Editing a minibinder against eIF3 subunit K

The binder covers a patch of helices and connecting loops near the N-terminus of eukaryotic translation initiation factor 3 subunit K, where exposed aromatic and aliphatic side chains lie among charged ones. All structures and outcomes here are computed predictions, untested by experiment.

Target sequence: MRANVGKLLKGIDRYNPENLTTLEHYVEIQAKENAYDLEANLAVLKLYQFNPACFQTTVTAQILLKALTNLPHTDFTLCKCMIDQARQEEEPICQILYLGELLETCHFQAFWQALDKNMDLLDGITGFEDSVRKFICHVVGITYQHIDHWLLAKMMGDLSDNQLKTWMSKYGWTETEPGTIFICNQEESVKPKNIVEKIDFDSESLPAPAVFPDILLEYPV

Starting binder: GLSPAEQSRLTFRMAKANLEGYEEQGISDEEALAIAQEGLAKAQAAAAAGGESTMSIMIIRMYLIMIDYLQMNIAERRNADDDDDSN

This is the structural model for those sequences.
């Protein structure tokens, strides 16, 4: 499946609506197998833009949820911008957009509350909650030196003490005093700079414009 | 008239035929992009003046497909040039 889709996406055939069924099935496979292919998912959304009658709410919901599993990257915003505004107001898309806004603004407790009311959205989406927890750990790791144990548990979706300790060990976080977790010393990072620079060179004259195919000239619709 | 599925297939075939025509004429992707962008502007102006029809919608979508494809090709070529320069 991945190799066939990869070949399809390299040419004009990514715009062929006859391939939409294959690409939509690939979205479902990604969700079930906890895989992620943004290029393929964007191709589906582009096809819906060019062929609005083919729009599938269920597939679009899957694409949006998978994009949220890749935070802090901007994939979710890219996908949202490709969805027609009227469609964004429909359920379940509007609910997923609300969840995404809560995550992007770091309102994690509100996120878990909203998700709990809408657990049906995750049908067929493997590993979503843990992907969100990885994002939360990323945010905590860049924000805090120390955090209250109960606050971290709340941000992570009301984890038990044992569950929280498992996540802490993954990131090397330690409880230095009862109820206080040491995250890291925030100061010593020296960031390398990008040093690659490119020079563009223009080309020259333009030929005459192309014309429409003959079928357009003969068919009054 | 045409069903939505027939409209979609025809719109794609029109985009493909025009892009193949540009390639046969030796028109670069950058030149083809400029032509398609002008075509889109004219099609949108005609639809605004005369009202939307099935044909006007299909022509606009044809140009949007062509533009998106040409922009993708130009971006991929520039990325390939960057990779070659860095290594």
């Amino acid at each position: 499946m991945r190799a066939n889709v990869g070949k399809l996406l390299k040419g004009i055939d990514r715009y062929n609506p006859e391939n939409l069924t294959t690409l939509e099935h690939y979205v479902e496979i990604q969700a079930k197998e906890n895989a992620y292919d943004l290029e393929a998912n964007l191709a589906v959304l582009k096809l819906y833009q060019f062929n609005p009658a083919c729009f599938q709410t269920t597939v679009t919901a899957q694409i949006l949820l998978k994009a949220l599993t890749n935070l802090p990257h901007t994939d979710f915003t890219l996908c949202k911008c490709m969805i027609d505004q009227a469609r964004q107001e429909e359920e379940p898309i509007c609910q997923i957009l609300y969840l995404g806004e809560l995550l992007e603004t770091c309102h994690f407790q509100a996120f878990w509350q909203a998700l709990d009311k809408n657990m049906d959205l995750l049908d067929g989406i493997t590993g979503f909650e843990d992907s969100v927890r990885k994002f939360i750990c990323h945010v905590v790791g860049i924000t805090y030196q120390h955090i209250d144990h109960w606050l971290l548990a709340k941000m992570m979706g009301d984890l038990s003490d044992n569950q929280l300790k498992t996540w802490m060990s993954k990131y090397g976080w330690t409880e230095t005093e009862p109820g206080t977790i040491f995250i890291c010393n925030q100061e010593e990072s020296v960031k390398p700079k990008n040093i690659v620079e490119k020079i563009d060179f223009d080309s020259e004259s333009l030929p005459a414009p192309a014309v429409f195919p003959d079928i357009l000239l003969e068919y009054p619709v | 008239g045409l069903s939505p599925a027939e409209q979609s297939r025809l719109t794609f075939r029109m985009a493909k035929a025009n892009l193949e025509g540009y390639e046969e004429q030796g028109i670069s992707d950058e030149e083809a992009l400029a032509i398609a962008q002008e075509g889109l502007a004219k099609a949108q102006a005609a639809a605004a003046a005369g009202g939307e029809s099935t044909m006007s919608i299909m022509i606009i979508r044809m140009y949007l497909i062509m533009i998106d494809y040409l922009q993708m090709n130009i971006a991929e070529r520039r990325n390939a040039d960057d990779d070659d320069d860095s290594n």

The 87-residue binder uses its first helix to cover target Ile12, Tyr15 and Asn16 through Glu18, while its third lies across target Tyr15, Lys46 and Phe50. Edited residues are always the binder's. Each mutant is built on the running best, initially the starting design.

The first mutant has leucine in place of Phe12, glycine in place of Glu31 and glutamine in place of Arg61. Phe12 rests on target Ile12, Tyr15, Asn16 and Pro17, Arg61 meets target Pro52, and Glu31 has no steady partner. I'd call this set a big loser for predicted binding. No reliable complex emerges. Leucine may cover too little of the ring's broad footprint, though the other edits could contribute.

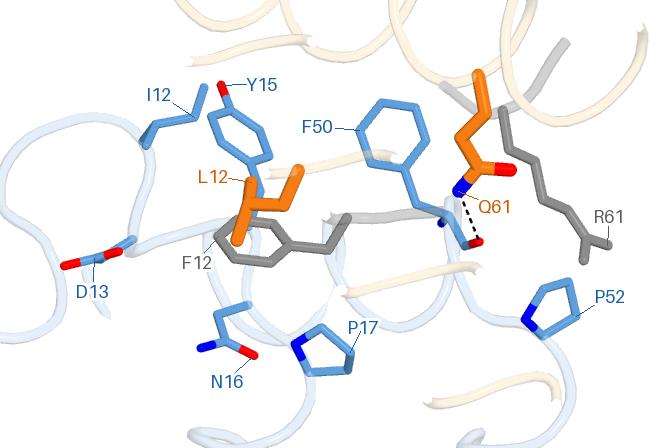
Leucine at 12 and glutamine at 61 near target Tyr15, Pro17 and Pro52, with old side chains gray, new ones orange and target residues blue. Throughout, dashed lines are the polar contacts of just the one model drawn; a bond that most other predictions lack is treated as absent in the text.

Next come methionine in place of Ser8, isoleucine in place of Tyr22 and lysine in place of Ile65. Ser8 touches target Pro17 and Asn51, hydrogen bonding to the latter, Ile65 lies against target Tyr15 and Phe50, and Tyr22 makes no lasting contact. With these edits engineered in, the target is expected to find a far looser partner. The binder's placement becomes uncertain, perhaps because lysine brings charge into a hydrophobic contact.

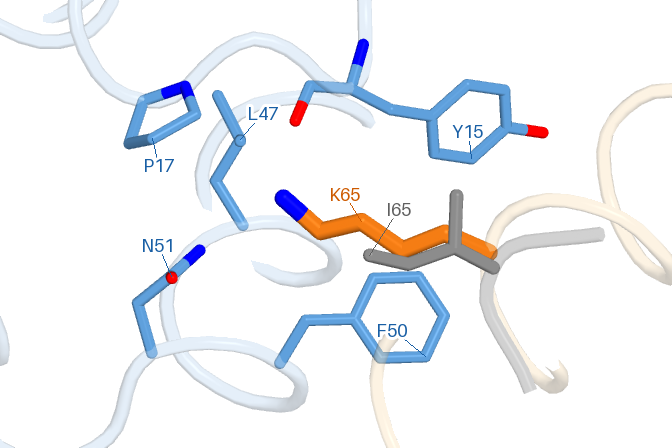
Lysine at 65 beside target Tyr15 and Phe50.

Another mutant puts glutamate in place of Ser8, the partner of target Asn51, and phenylalanine in place of the noncontacting Thr54. The pair makes predicted binding weaker. Glu8 touches target Asn51 and Ala53 and hydrogen bonds to the Ala53 backbone, while Phe54 finds no partner. The longer side chain gives up the bond to Asn51 and the contact with Pro17, apparently a poor trade.

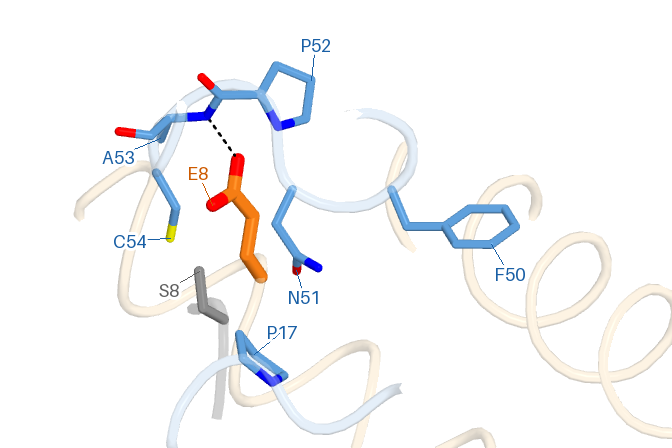
Glutamate at 8 near target Pro17, Asn51 and Ala53.

Now methionine goes in place of Lys16, phenylalanine in place of Glu31 and isoleucine in place of Leu64. Lys16 leans on target Ile12 and Leu64 on target Phe50, while Glu31 is outside the interface. Set against the running best, this mutant is a much weaker binder in the prediction. It has no dependable pose, so contacts cannot identify the costly edit.

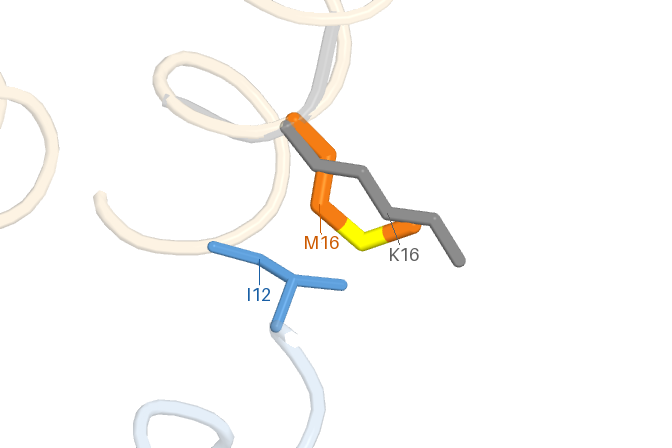
Methionine at 16 beside target Ile12.

The next pair is glutamine in place of Pro4, which grazes target Ala53, and glutamate in place of Phe12, which spans target Ile12 and Tyr15 through Pro17. So, mutant versus running best: the mutant is predicted to bind far more weakly. No convincing arrangement is found. A carboxylate probably makes a poor substitute for a ring on this partly nonpolar surface.

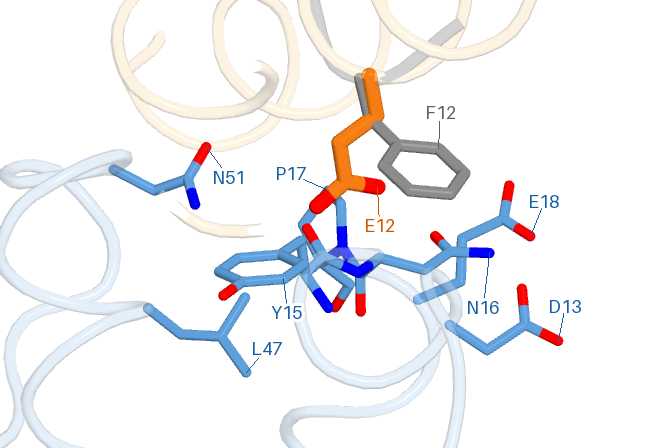
Glutamate at 12 near target Tyr15, Asn16 and Pro17.

Glutamine in place of Pro4 returns, with glycine in place of Leu19 and leucine in place of Glu31. Pro4 and Leu19 only brush target Ala53 and Ile12 respectively, and Glu31 has no partner. With these, the modelled binder appears to hold the target less tightly. Gln4 settles on Ala53, Leu31 reaches target Leu206, and binder Leu10 meets target Tyr219. Binder Phe12 and Lys16 both engage target Asp13, the lysine through a salt bridge. These gains do not explain the decline, but Gly19 loses Ile12 and may destabilize its helix.

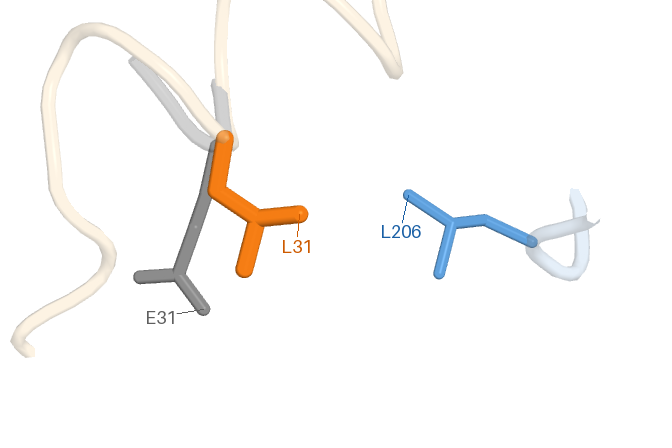
Leucine at 31 beside target Leu206.

This mutant has isoleucine in place of Leu19, threonine in place of Glu31 and threonine in place of Asp68. Leu19 skims target Ile12, Glu31 is free, and Asp68 hydrogen bonds to target Tyr15 and forms a salt bridge with target Lys46. I'd call the combination a loser for predicted binding. The binder shifts, Ile19 rests on Ile12, and binder Phe12 and Lys16 again reach target Asp13. Thr68 touches target Tyr15, Lys46 and Phe50 but keeps neither polar bond, the likeliest cost.

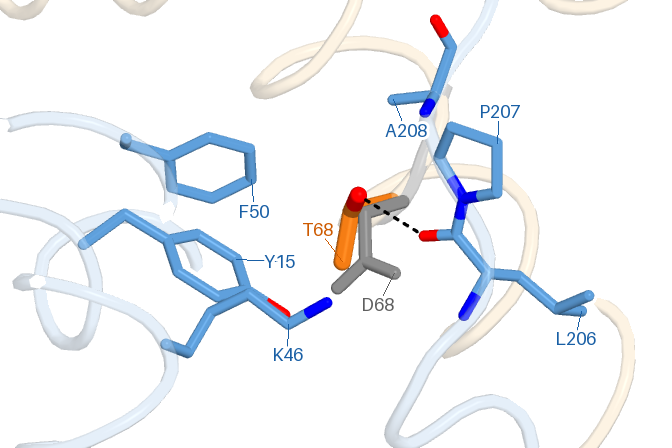
Threonine at 68 near target Tyr15, Lys46 and Phe50.

Then come proline in place of Phe12, glycine in place of Lys16 and tryptophan in place of Arg61. The first two old residues share target Ile12, and Arg61 touches target Pro52. If these are built in, the target should, by the prediction, find a much looser partner. The complex is unresolved. Proline and glycine both tend to disrupt helices, so the first helix may lose its shape along with its contacts.

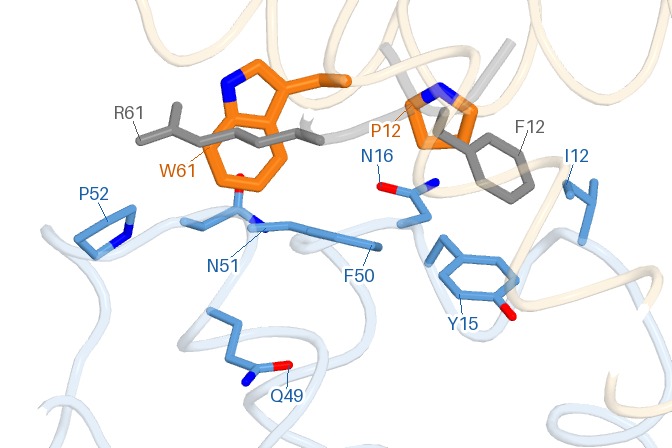
Proline at 12 and tryptophan at 61 near target Ile12, Tyr15, Phe50 and Pro52.

A further mutant takes glycine in place of Phe12, the ring over target Tyr15 and its neighbours, and phenylalanine in place of Arg78, which has no steady contact. These edits make computed binding far weaker. No trustworthy pose remains. With Arg78 outside the interface, the missing side chain at 12 is the natural suspect.

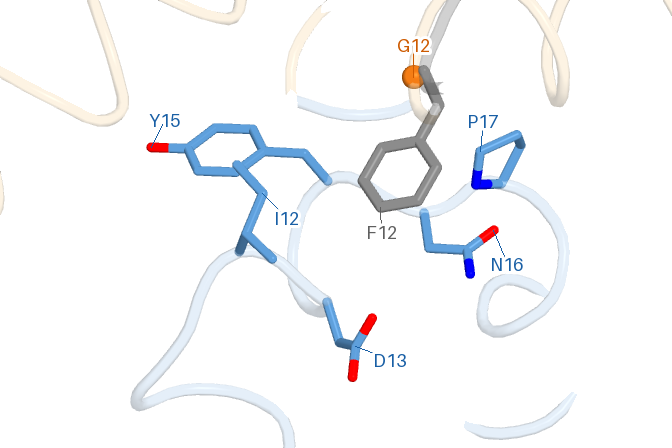
Glycine at 12 facing target Ile12, Tyr15, Asn16 and Pro17.

Methionine in place of Phe12 is paired with asparagine in place of Leu64, changing contacts with target Ile12, Tyr15 through Pro17, and Phe50. Against the running best, this mutant is predicted to be a much weaker binder. Its position is again uncertain. A flexible hydrophobic chain may not replace a flat ring, although asparagine, which favors helices less than leucine does, could share the blame.

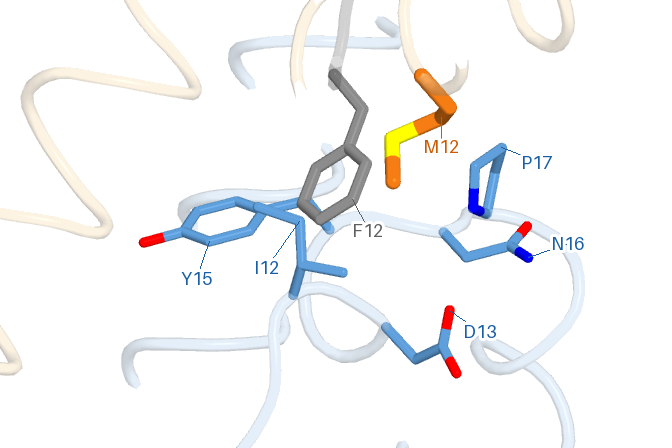
Methionine at 12 near target Ile12, Tyr15 and Pro17.

Next are valine in place of Ala34, glutamine in place of Leu64 and phenylalanine in place of Tyr69. Ala34 makes no contact, Leu64 meets target Phe50, and Tyr69 lies on target Gly11, Ile12 and Tyr15, with a backbone-mediated hydrogen bond to Tyr15. So, mutant versus running best: the mutant binds tighter in the prediction, and all three edits carry forward. The pose shifts, but Gln64 and Phe69 keep the old partners, hydrogen bond included, and Val34 has none. The tyrosine hydroxyl seems dispensable, though the contacts do not say which edit helps.

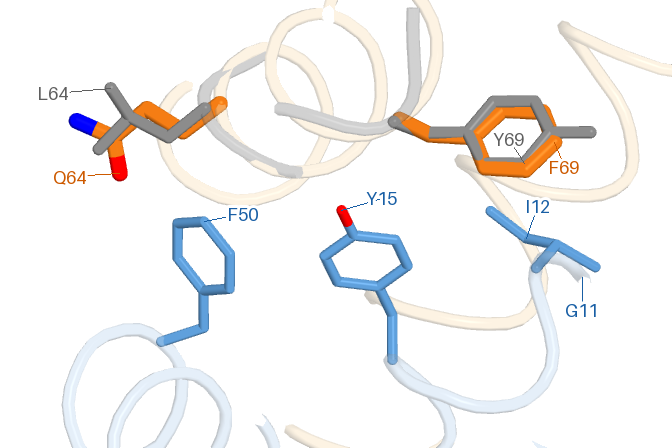
Phenylalanine at 69 and glutamine at 64 near target Gly11, Ile12, Tyr15 and Phe50.

On this background go arginine in place of Lys16, alanine in place of Leu19 and isoleucine in place of Asp68. Lys16 and Leu19 both rest on target Ile12, and Asp68 bonds to target Tyr15 and Lys46 while touching Phe50. With these edits, the binder appears far less tightly bound in the model. No firm pose is obtained. Isoleucine can make neither of aspartate's polar bonds, and alanine probably covers less of Ile12.

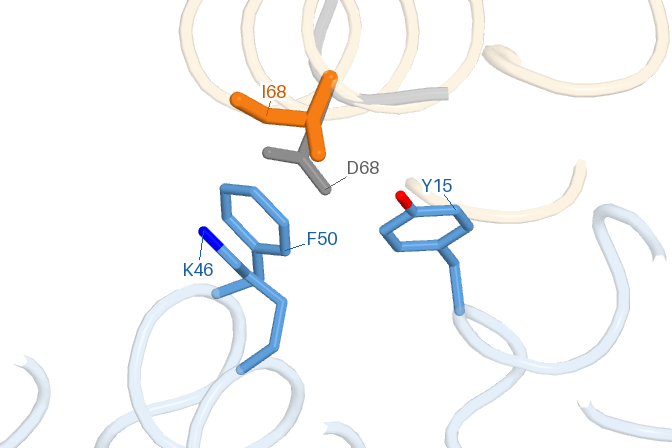
Isoleucine at 68 near target Tyr15, Lys46 and Phe50.

Another mutant restores leucine in place of Gln64, against target Phe50, and puts histidine in place of Phe69, against target Gly11, Ile12 and Tyr15. I'd call the pair a loser for expected binding. Both keep their partners, and binder Ser8 adds packing with target Asn51, so contacts alone give no explanation. The more polar ring may suit Ile12 less well, or the return to leucine may matter.

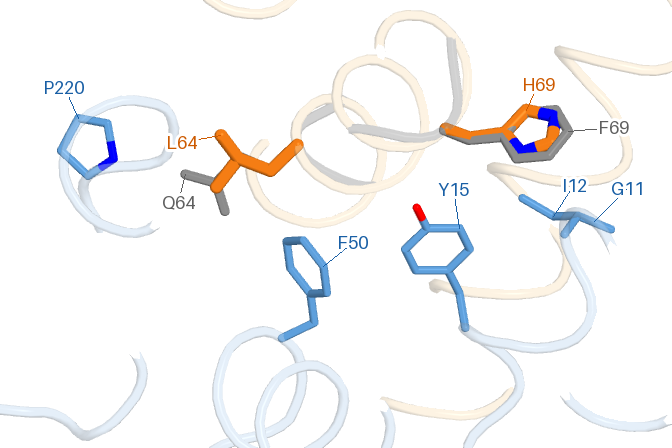
Histidine at 69 and leucine at 64 near target Ile12, Tyr15 and Phe50.

Now glutamate goes in place of Arg61 and asparagine in place of Gln64. Both old residues touch target Phe50, and Arg61 also reaches target Pro52. Given these edits, the target is predicted to find a looser partner. Asn64 stays on Phe50, while Glu61 only grazes it and leaves Pro52. Thinner coverage of the Phe50 ring is a plausible cause.

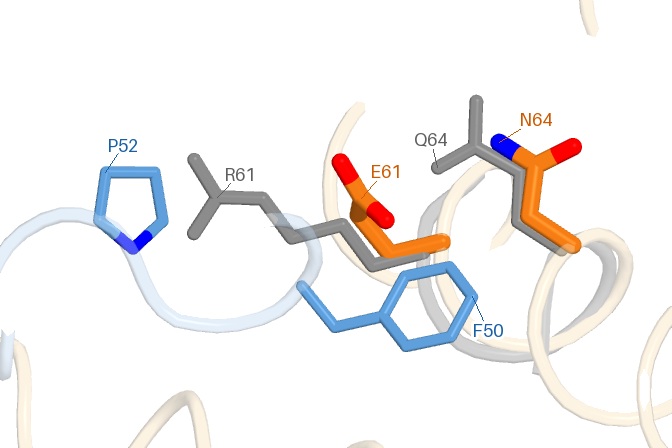
Glutamate at 61 and asparagine at 64 near target Phe50 and Pro52.

The next mutant has threonine in place of Arg13, alanine in place of Arg61 and threonine in place of Asp68. Arg13 now forms a salt bridge with target Glu18, Arg61 covers target Phe50 and Pro52, and Asp68 bonds to target Tyr15 and Lys46. Together they make predicted binding much weaker. The binder has no reliable placement, plausibly because it loses charge pairing on both contacting helices.

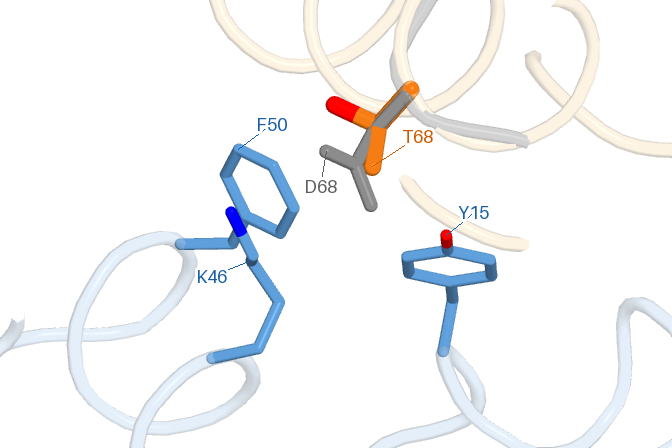
Threonine at 68 beside target Tyr15, Lys46 and Phe50.

Then come arginine in place of Ile35, which has no target partner, and threonine in place of Arg61, which lies on target Phe50 and Pro52. Set against the running best, this mutant is a stronger predicted binder, and both edits are kept. The pose moves, Thr61 retains Phe50 but not Pro52, and Arg35 makes no steady contact. Pro52 thus seems unnecessary. Compact threonine may fit well against Phe50, but an indirect effect of Arg35 cannot be excluded.

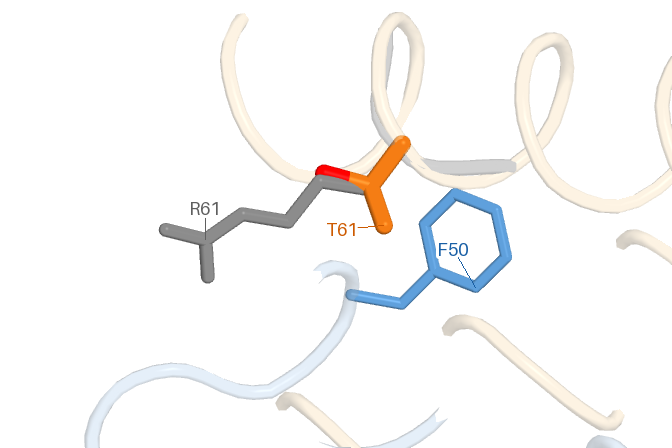
Threonine at 61 beside target Phe50.

Farther along the third helix go leucine in place of Met72, arginine in place of Ala75 and arginine in place of Glu76. Met72 rests on target Arg14, Ala75 has no partner, and Glu76 sits near the similarly charged target Glu39. So, mutant versus running best: the mutant is expected to bind tighter, and it becomes the running best. In a shifted pose, Leu72 keeps Arg14 and Arg75 stays free. Arg76 forms a salt bridge with Glu39, lies against target Lys10 and hydrogen bonds to the backbone of target Leu9 and Lys10. Turning repulsion into attraction probably helps, despite the nearby positive Arg14, though this edit is not tested alone.

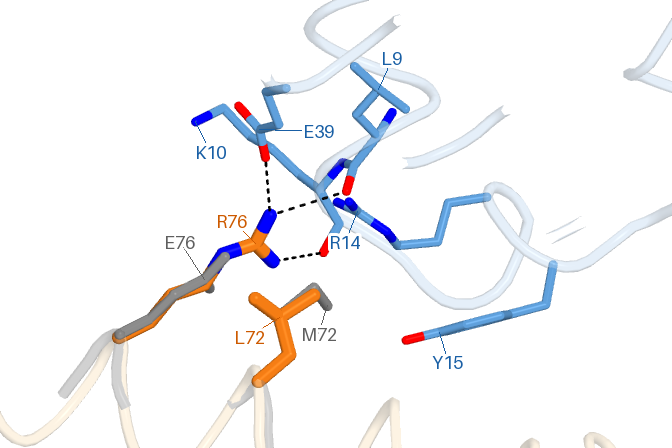
Arginine at 76 and leucine at 72 near target Leu9, Lys10, Arg14 and Glu39.

Another set is leucine in place of Arg9, lysine in place of Arg13 and threonine in place of Phe69. Arg9 leans on target Glu18, Arg13 pairs with its charge, and Phe69 covers target Gly11, Ile12 and Tyr15. With these, the modelled binder appears to bind far less tightly. Leu9 still touches Glu18, but Lys13 loses the salt bridge and Thr69 keeps only Ile12. Binder Ile65 gains Ile12 as Leu19 leaves it, and Asp68 loses its hydrogen bond to Tyr15 and its packing on target Lys46. The ring at 69 may help seat its neighbours, although the lost salt bridge could also count.

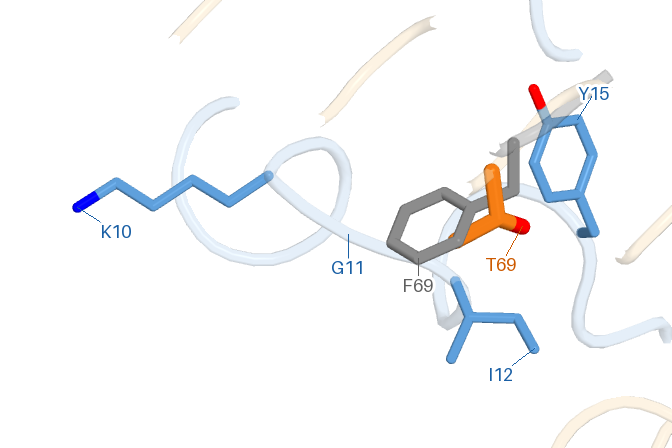
Threonine at 69 near target Gly11, Ile12 and Tyr15.

The best design overall carries Val34, Arg35, Thr61, Gln64, Phe69, Leu72, Arg75 and Arg76. It is predicted to bind far better than the start, with a confidently modelled interface.

Final binder: GLSPAEQSRLTFRMAKANLEGYEEQGISDEEALVRAQEGLAKAQAAAAAGGESTMSIMIITMYQIMIDFLQLNIRRRRNADDDDDSN

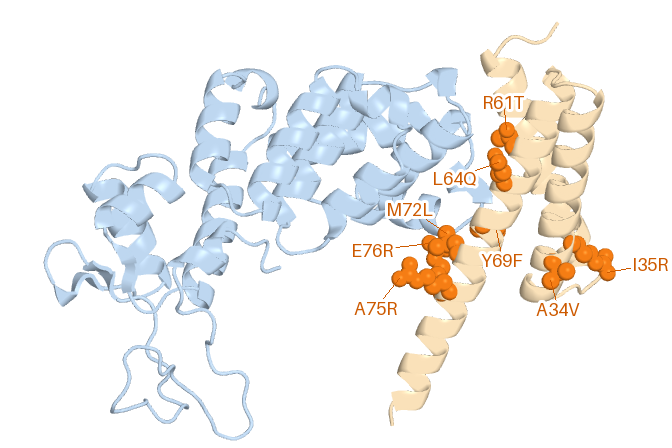
The final complex, with the target pale blue, the binder pale orange and side chains that differ from the start as orange spheres.

The predictions favor a binder that surrounds target Ile12 and Tyr15 with phenylalanines at 12 and 69, supported by Lys16, Leu19 and hydrophobic Ile65. Threonine at 61 and glutamine at 64 suit target Phe50, and leucine at 72 suits target Arg14. Around this center they favor matched polar groups: a small serine at 8 for target Asn51, arginine at 13 for target Glu18, aspartate at 68 for target Tyr15 and Lys46, and arginine at 76 for target Glu39 and the nearby backbone.

They disfavor replacing either phenylalanine with a smaller or more polar residue, putting charge at 65, removing the carboxylate at 68, and adding glycine or proline within the first helix. Extra peripheral contacts do not ensure better predicted binding. Since every mutant combines edits, these preferences are inferences, best supported at 12 and 68, where several replacements point the same way.